Student: How does a nanobody grip a site where acidic loops lie beside aromatic helical residues? It has to accommodate both charged groups and oily rings. The target is a SUKH-3 immunity protein from an Actinomycetes toxin-antitoxin system, possibly just one domain of it.

The target sequence is: MDDDPVGVPEGLTQRARAFVRQNGVRVDALDVTRWREPWLGFGIPAEEIDRVAAYQRSWGGLVLPPALMYGGGPRYLNADTPEPSPDDGWWFEAGLRRTAVQYGFMIGPTGEFGIHGDHWVPLHASVEGWVESLSLAHHAIASAHRVTRLTGDEVEIIDLDEYELVPEVEGLADSWWRDDDTLIAVYTGEAEAFAAQEHRTTIVYEFASSG

The starting nanobody is: EVQLLESGGGLVQPGGSLRLSCAASGFTFGARYMSWVRQAPGKGPEWVSGIRPFTGDTYYADSVQGRFTISRDNSKNTLYLQMNSLRAEDTAVYYCARGSLDEPDPENFEDYILSRGQGTLVTVSS

Co-folded model of the target and the binder:
């Protein structure tokens, strides 16, 4: 505890843990425990309040460097009031947006991290997966000798069958792929949210061959 | 589905009064910070007023302090804005907004808005 002033959450790879430790800070976050009784009084299930409390214990107040996409992602991770989701179950905010994007960030009924504007678009199966993607992008931009941005129809140039999926990202609408000297980030969340294929983005990071 | 439906806008003379309403559905209204935001023609959005859940504490922009009163009726899932002593510069589209439990930062208030309605037009003109 004393040698981890940020309070790095469990369930991350060593790279993502280092990323959070080195670049993350904690700010004051909503103390959701003070709202338990009022929330029960409005009929919010106790188990959903417990899910929000667990998220807040691990992630509450964590500020990370801005993401490349999604207006930078949440300003900081911070749960709010759980609500019934449009699907079965309950969901809650993952954190407030940094900029005036036309969607919010949500934690879905089974823990998905995603965006919600007109409809729900899960990006990663977990908030850990979201953080893993931030860590990969942070490392890749520092190390790549060439970075190529492809948008809209240009993304179809890449044959993903030639690469291996990066499993720790737990990607849904977004996914990451690699081989020995290339890392590829595929972002489809905004294209799905806006129903507009011109919003597809793929980032190709190329690294110098070291053998 | 979250829905926020503003009503009560219209044309009013300077010095007059108007009461805006916002019917809310699809979320736990009583547990949310609620606010009014306005946007005058050709200008950026401006936070007007907010009201906390549970405590009912109210907050106002300097430009409307003393003239506007925000209130809520949790039994009807309805937010209100009573606007008195209206001035030409109050002309705007007024939006009802569902917000975070955290208190808005005045300079970044849009980041605290989770959803808003389509708005209702208020025109103050002689």
């Amino acid at each position: 505890m004393d040698d981890d002033p940020v309070g790095v959450p469990e369930g991350l790879t060593q790279r993502a843990r280092a990323f959070v430790r080195q670049n993350g800070v904690r700010v004051d976050a909503l103390d959701v425990t003070r709202w338990r009784e009022p929330w029960l009084g409005f009929g919010i299930p106790a188990e959903e309040i417990d899910r929000v409390a667990a998220y807040q214990r691990s992630w509450g107040g964590l500020v990370l460097p801005p993401a490349l996409m999604y207006g930078g992602g949440p300003r900081y991770l911070n749960a709010d009031t759980p609500e019934p989701s449009p699907d079965d179950g309950w969901w809650f905010e993952a954190g407030l947006r940094r900029t005036a994007v036309q969607y919010g960030f949500m934690i879905g009924p089974t823990g998905e991290f995603g965006i919600h504007g007109d409809h729900w678009v899960p990006l990663h199966a977990s908030v850990e997966g979201w953080v893993e993607s931030l860590s990969l992008a942070h490392h890749a931009i520092a190390s790549a000798h060439r970075v190529t941005r492809l948008t809209g129809d240009e993304v179809e140039i890449i044959d993903l069958d030639e690469y291996e999926l990066v499993p720790e990202v737990e990607g849904l609408a977004d996914s990451w792929w690699r081989d020995d000297d290339t890392l590829i980030a595929v972002y489809t969340g905004e294209a799905e949210a806006f129903a507009a294929q011109e919003h597809r983005t793929t980032i190709v990071y190329e690294f110098a061959s070291s053998g | 589905e979250v829905q926020l439906l503003e009503s009560g806008g219209g044309l009013v003379q300077p010095g007059g009064s108007l009461r805006l309403s916002c019917a809310a559905s699809g979320f736990t209204f009583g547990a949310r910070y609620m606010s009014w935001v306005r946007q005058a023609p050709g200008k950026g959005p401006e936070w007007v007023s907010g009201i906390r859940p549970f405590t009912g504490d109210t907050y106002y922009a300097d430009s409307v302090q003393g003239r506007f009163t925000i209130s809520r009726d949790n039994s009807k899932n309805t937010l209100y804005l009573q606007m008195n002593s209206l001035r030409a510069e109050d002309t705007a589209v007024y939006y009802c907004a569902r917000g975070s439990l955290d208190e808005p930062d005045p300079e970044n208030f849009e980041d605290y808005i989770l959803s808003r309605g389509q708005g209702t037009l208020v025109t103050v003109s002689s």

Tutor: All structures and binding effects here come from computation, and none is measured. Residues are numbered sequentially along each chain, without an antibody numbering scheme. Each round mutates the template, meaning the best binder so far, and is judged against it.

Student: What happens with p.Asp102Gly and p.Leu114Val, both in CDR3?

Tutor: The pair is predicted to weaken binding. In the template, Asp102 hydrogen-bonds to target Tyr76 and Asn78, while Leu114 rests against target Glu93. Glycine removes the bonding side chain and valine shortens the reach, but the variant cannot be placed reliably, and either mutation could be responsible.

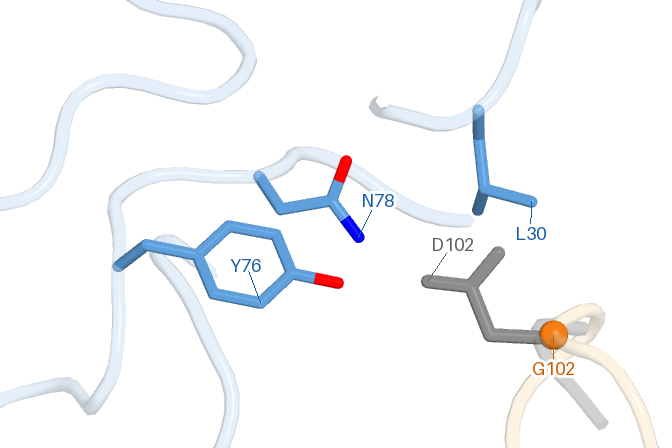
The p.Asp102Gly site, with the old side chain in gray, the new residue in orange, and target Leu30, Tyr76 and Asn78 in blue. Each close-up shows one of several predicted models, with close polar atoms joined by dashes; only those that persist from model to model count as bonds in the text.

Student: And p.Gly30Val, in CDR1?

Tutor: Predicted affinity is lower. Binder Gly30 only grazes target Phe42. A branched side chain might crowd that spot or strain the loop, though there is no dependable model of the new complex to check.

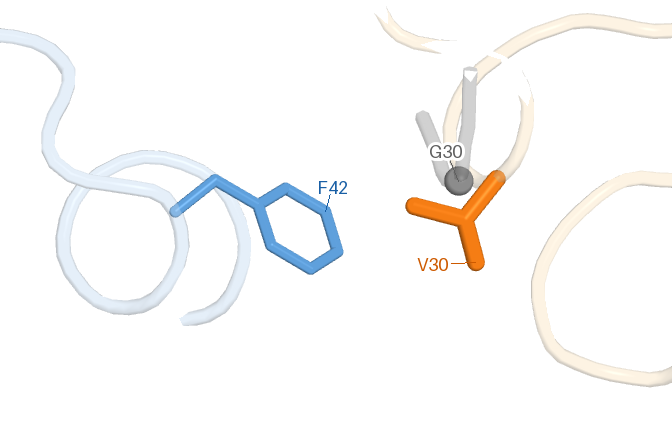
The p.Gly30Val mutation beside target Phe42.

Student: What about p.Phe27Arg with p.Leu114Lys?

Tutor: That variant is predicted to bind far more weakly. The template's Phe27, in CDR1, brushes target Glu83, and its Leu114 meets target Glu93. Positive charges near those acids sound attractive, yet no clear binding mode emerges. Losing the phenylalanine may unsettle CDR1, although this round cannot separate the two mutations.

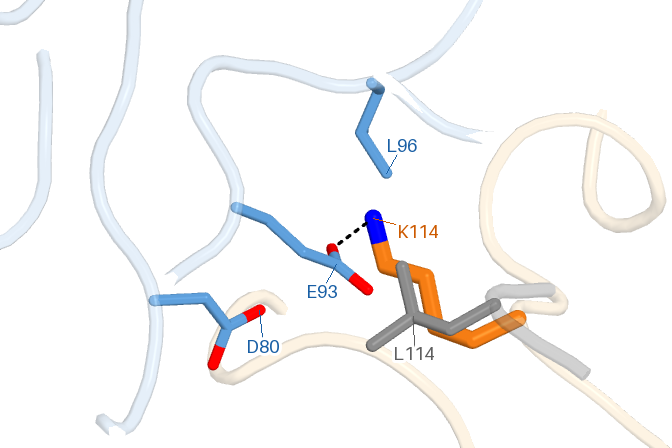
The p.Leu114Lys mutation with target Asp80, Glu93 and Leu96.

Student: How do p.Gly30Ile and p.Arg32Tyr fare together?

Tutor: They are strongly disfavored by the calculation. Binder Arg32, in CDR1, forms salt bridges with target Asp80, Glu83 and Glu93, and hydrogen-bonds to the backbone of target Thr81. Tyrosine lacks that charge, while isoleucine adds bulk near target Phe42. Both could hurt, and the new contacts are uncertain.

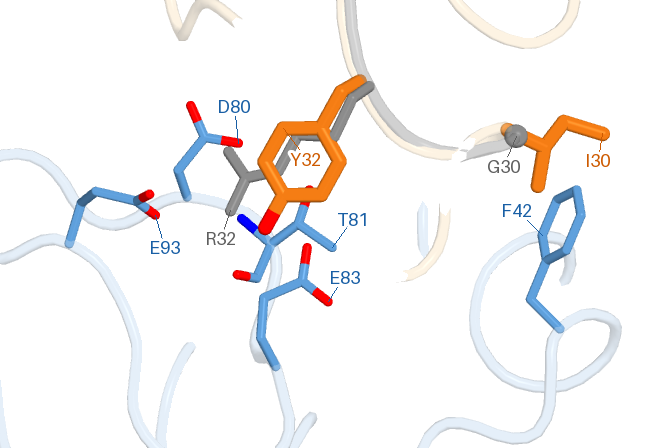
The p.Arg32Tyr and p.Gly30Ile variant overlaid on the template's pose, with target Phe42, Asp80, Thr81, Glu83 and Glu93.

Student: What does p.Asp102Asn do?

Tutor: It underperforms in silico. Asparagine is about the size of aspartate, but drops the charge and swaps an acceptor oxygen for a donor group. Target Tyr76 and Asn78 may prefer a carboxylate partner, an inference made without a trustworthy structure of the variant.

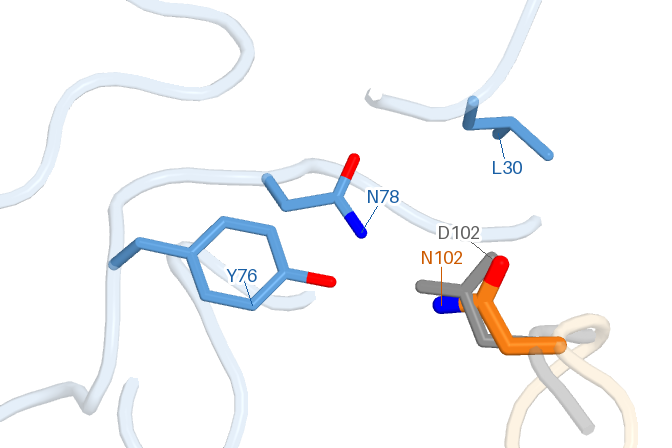
The p.Asp102Asn mutation with target Leu30, Tyr76 and Asn78.

Student: And its CDR3 neighbor, with p.Leu101Gly?

Tutor: This is predicted to weaken binding. Binder Leu101 nestles against target Leu30, Trp35 and Trp39, and its backbone hydrogen-bonds to target Asp80. The variant's placement is unresolved, but glycine presumably leaves that hydrophobic patch uncovered and loosens the loop.

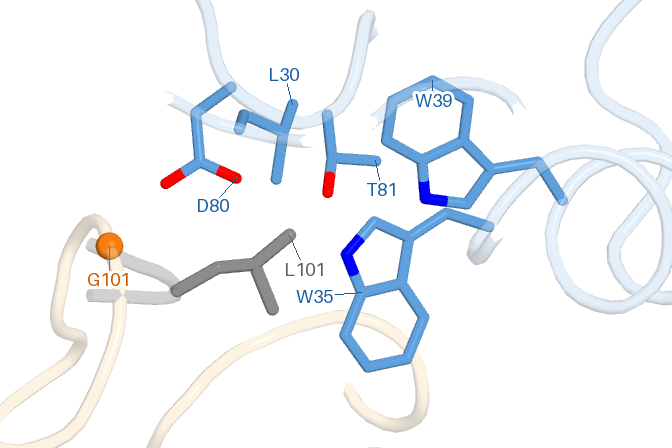
The p.Leu101Gly mutation with target Leu30, Trp35, Trp39, Asp80 and Thr81.

Student: How does p.Gly30Asp compare with the template?

Tutor: Its predicted affinity is lower, and its orientation is uncertain. The glycine's faint contact with target Phe42 explains little. Since an oily and a charged replacement both lose, the loop may depend on glycine's small size or backbone freedom.

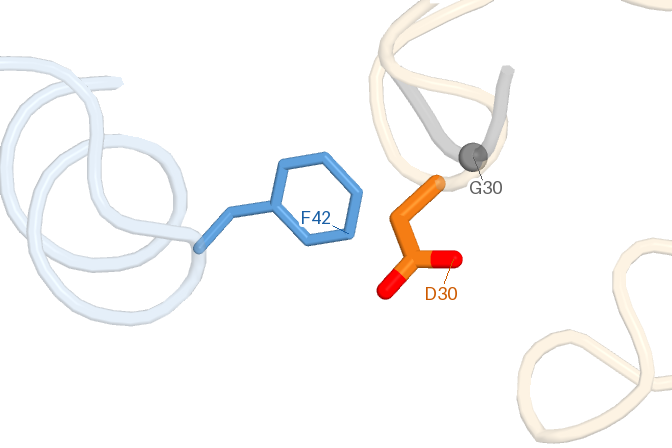
The p.Gly30Asp mutation beside target Phe42.

Student: What about p.Asp102Gly by itself?

Tutor: It is predicted to bind more weakly, again without a settled geometry. So this mutation is costly even with binder Leu114 intact, plausibly because the side-chain hydrogen bonds to target Tyr76 and Asn78 cannot form.

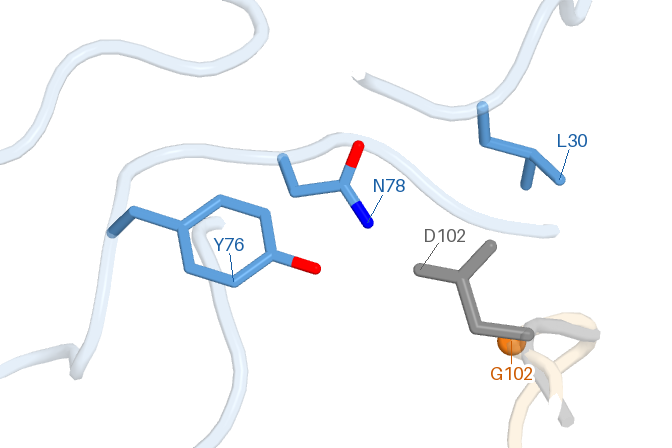
The p.Asp102Gly mutation with target Leu30, Tyr76 and Asn78.

Student: What comes of p.Ala31Ser, in CDR1?

Tutor: The calculation disfavors it. Binder Ala31 lies at the fringe of target Trp39, Phe42 and Thr81. A hydroxyl may be costly to strip of water beside those rings, but the variant's model is too uncertain to show a cause.

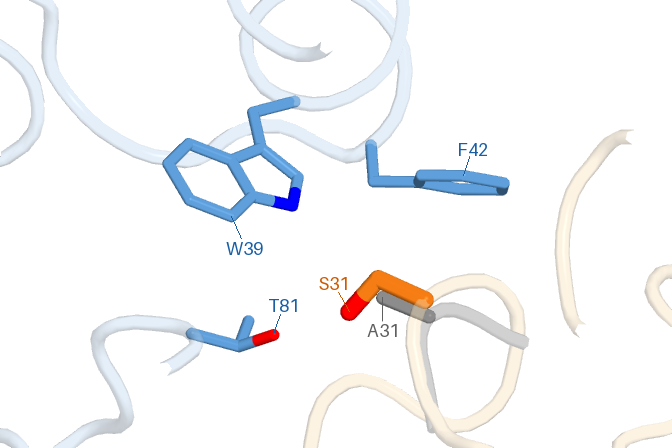
The p.Ala31Ser mutation with target Trp39, Phe42 and Thr81.

Student: And p.Arg32Gln?

Tutor: Predicted affinity is far lower, and no convincing complex emerges. Glutamine can donate hydrogen bonds, but cannot replace arginine's salt bridges to target Asp80, Glu83 and Glu93. As a lone mutation, it suggests that this acidic cluster needs a positive partner.

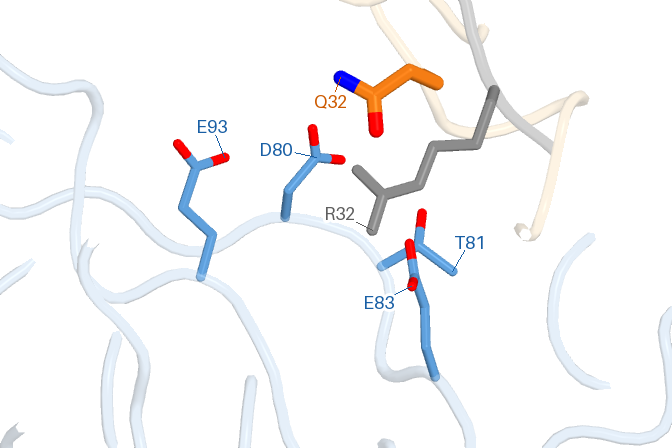
The p.Arg32Gln mutation with target Asp80, Thr81, Glu83 and Glu93.

Student: What happens when p.Thr28Arg accompanies p.Leu101Trp?

Tutor: Together they are predicted to weaken binding greatly. Binder Thr28, in CDR1, leans on target Phe42 and hydrogen-bonds to target Glu83 through both side chain and backbone. Binder Leu101 fits against target Leu30, Trp35 and Trp39. Either replacement may be too large, but their positions are unclear and neither is tested alone. The starting design remains the template.

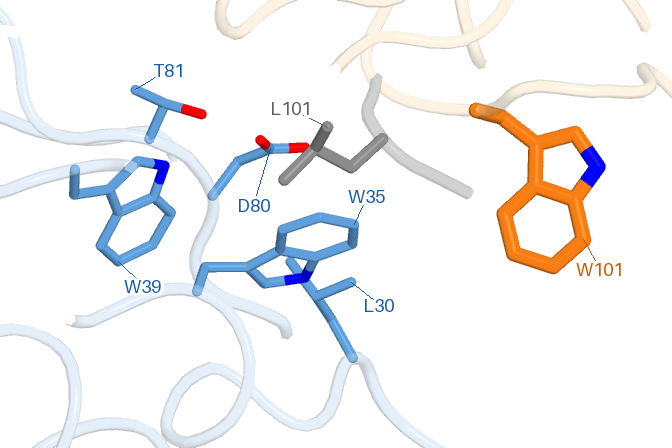
The p.Leu101Trp mutation overlaid on the template's pose, with target Leu30, Trp35, Trp39, Asp80 and Thr81.

Student: What does p.Leu114Tyr do?

Tutor: It is predicted to strengthen binding, and this variant becomes the template. Where leucine lies against target Glu93, tyrosine spans target Asp80, Glu93 and Leu96 and hydrogen-bonds to Asp80. A ring tipped with a hydroxyl seems suited to this partly oily, partly acidic surface. The gain comes even though binder Ser100 loses its own hydrogen bond to target Asp80, and binder Arg52 now sits near the like charge of target Arg34.

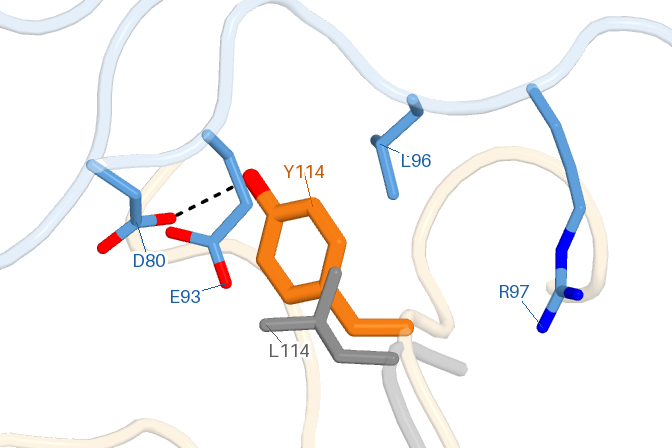
The p.Leu114Tyr mutation with target Asp80, Glu93, Leu96 and Arg97.

Student: How about p.Ala31Lys with p.Asp102Ile?

Tutor: The pair underperforms in silico by a wide margin. In this template, Asp102 hydrogen-bonds to target Asn78 and the backbone of target Leu30, which an isoleucine side chain cannot do. Lysine puts a long, charged chain where alanine just skims target Trp39, Phe42 and Thr81. With no reliable arrangement for the variant, both are only possible causes.

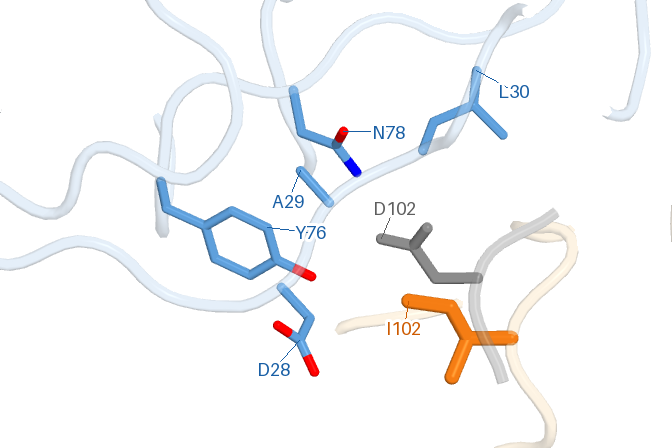
The p.Asp102Ile mutation overlaid on the template's pose, with target Asp28, Ala29, Leu30, Tyr76 and Asn78.

Student: And p.Asp102Ile with p.Tyr114Leu?

Tutor: This variant is predicted to bind more weakly, so the template keeps Asp102 and Tyr114. Isoleucine trades the hydrogen bonds for nonpolar contact with target Leu30 and Leu96. Leucine loses the bond to target Asp80 and scarcely reaches target Glu93 and Leu96. Binder Arg52 is no longer close to target Arg34, but that apparently does not compensate. Because a favorable mutation is also undone, the isoleucine's own cost is unknown.

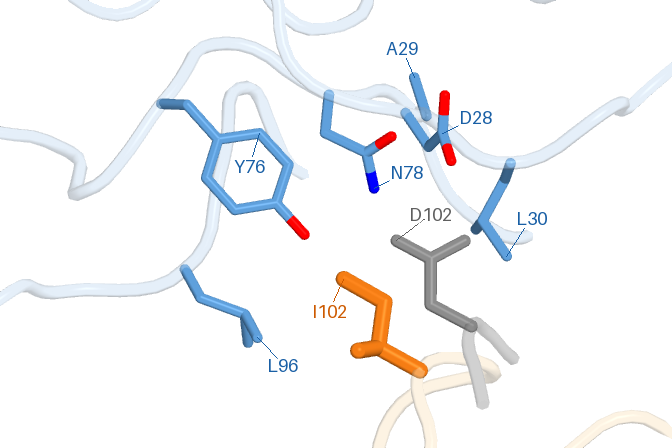
The p.Asp102Ile mutation with target Asp28, Ala29, Leu30, Tyr76, Asn78 and Leu96.

Student: What does p.Arg32Tyr do alone?

Tutor: It lowers predicted affinity. The tyrosine settles against target Thr81 and Glu83 and hydrogen-bonds to the latter, so there is room for it. Those contacts appear to be a poor exchange for arginine's salt bridges across the acidic cluster.

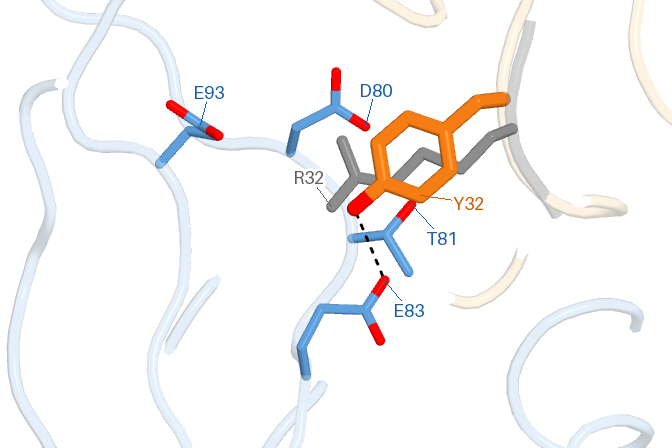
The p.Arg32Tyr mutation with target Asp80, Thr81, Glu83 and Glu93.

Student: What about p.Phe54Val, in CDR2?

Tutor: The variant is predicted to bind more tightly and becomes the template, carrying Tyr114 along. Phenylalanine contacts target Trp35, Pro38 and Phe42, whereas valine keeps only Pro38. The contacts do not explain the gain. Perhaps a smaller side chain lets the loop sit more comfortably against the helix.

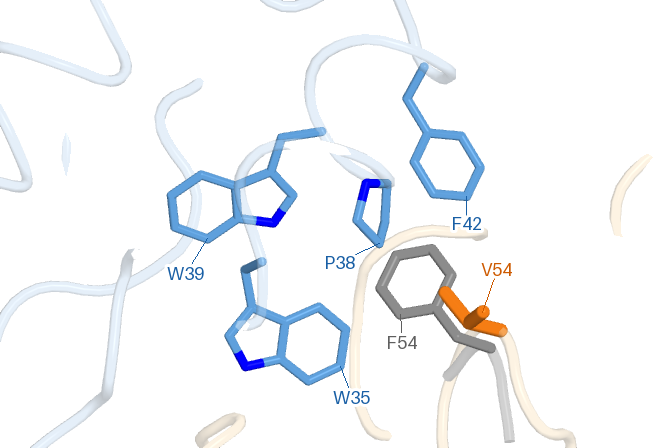
The p.Phe54Val mutation with target Trp35, Pro38, Trp39 and Phe42.

Student: How do p.Arg52Glu in CDR2 and p.Asp111Tyr in CDR3 fare?

Tutor: They outperform the template in silico, and both are carried forward. Binder Glu52 makes only glancing contact with target Arg34, but removes the pairing of two positive charges. Binder position 111 gives up a salt bridge with target Arg75, and its new ring lies against target Arg98 and Thr99. Relief of repulsion, new packing or both could account for the result.

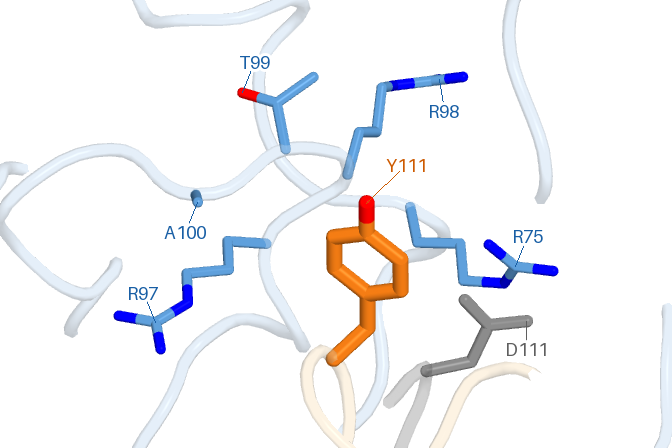
The p.Asp111Tyr mutation with target Arg75, Arg97, Arg98, Thr99 and Ala100.

Student: And p.Arg32Tyr on this template?

Tutor: It is disfavored by the calculation, so arginine stays. Tyrosine again contacts target Thr81 and hydrogen-bonds to target Glu83, while the salt bridges to target Asp80, Glu83 and Glu93 vanish. The mutations elsewhere do not seem to make that charge dispensable.

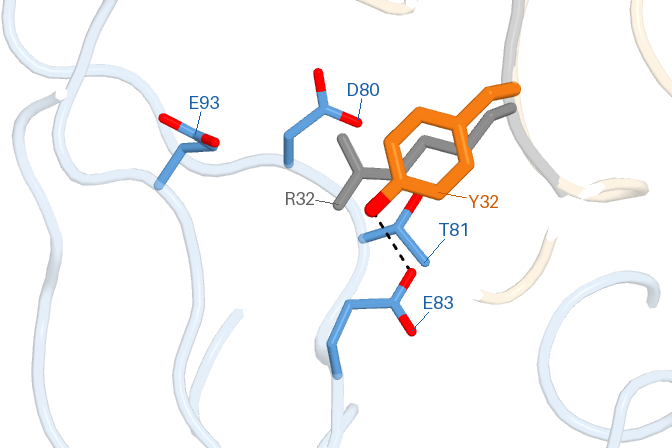
The p.Arg32Tyr mutation among target Asp80, Thr81, Glu83 and Glu93.

Student: Which design is best overall?

Tutor: The one combining p.Arg52Glu, p.Phe54Val, p.Asp111Tyr and p.Leu114Tyr. Its predicted affinity is far higher than the starting design's, and its interface is modelled with confidence.

Its sequence is: EVQLLESGGGLVQPGGSLRLSCAASGFTFGARYMSWVRQAPGKGPEWVSGIEPVTGDTYYADSVQGRFTISRDNSKNTLYLQMNSLRAEDTAVYYCARGSLDEPDPENFEYYIYSRGQGTLVTVSS

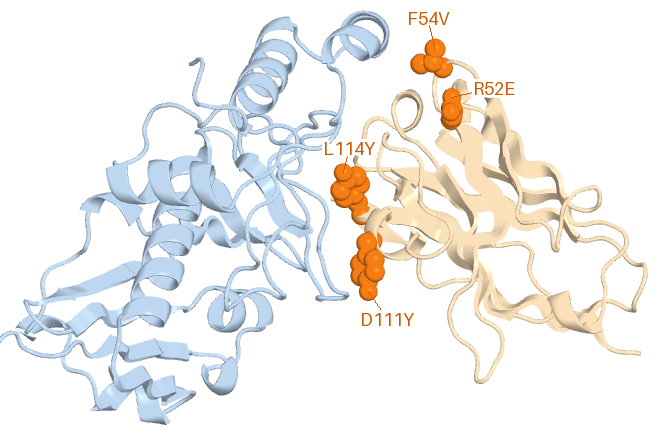
The final complex, with the target in pale blue, the binder in pale orange, and side chains that differ from the start as orange spheres.

Student: So what does this target want from a binder?

Tutor: The predictions favor arginine at binder position 32, facing target Asp80, Glu83 and Glu93. Around the same acids, the best design hydrogen-bonds through its Thr28 and Tyr114 and forms a salt bridge through its own Arg98. The predictions also favor binder Leu101 against target Leu30 and Trp35, and binder Asp102 as a partner for target Tyr76 and Asn78. Near the helix they prefer compact binder residues, namely Gly30, Ala31 and Val54, while binder Glu52 and Tyr111 are supported only as a pair.

They argue against neutralizing the binder's Arg32 or Asp102, stripping the side chain from its Leu101, or enlarging its positions 30 and 31. Nor do they reward scattering positive charge around an acidic site: every variant that adds arginine or lysine fares much worse, though each carries two mutations.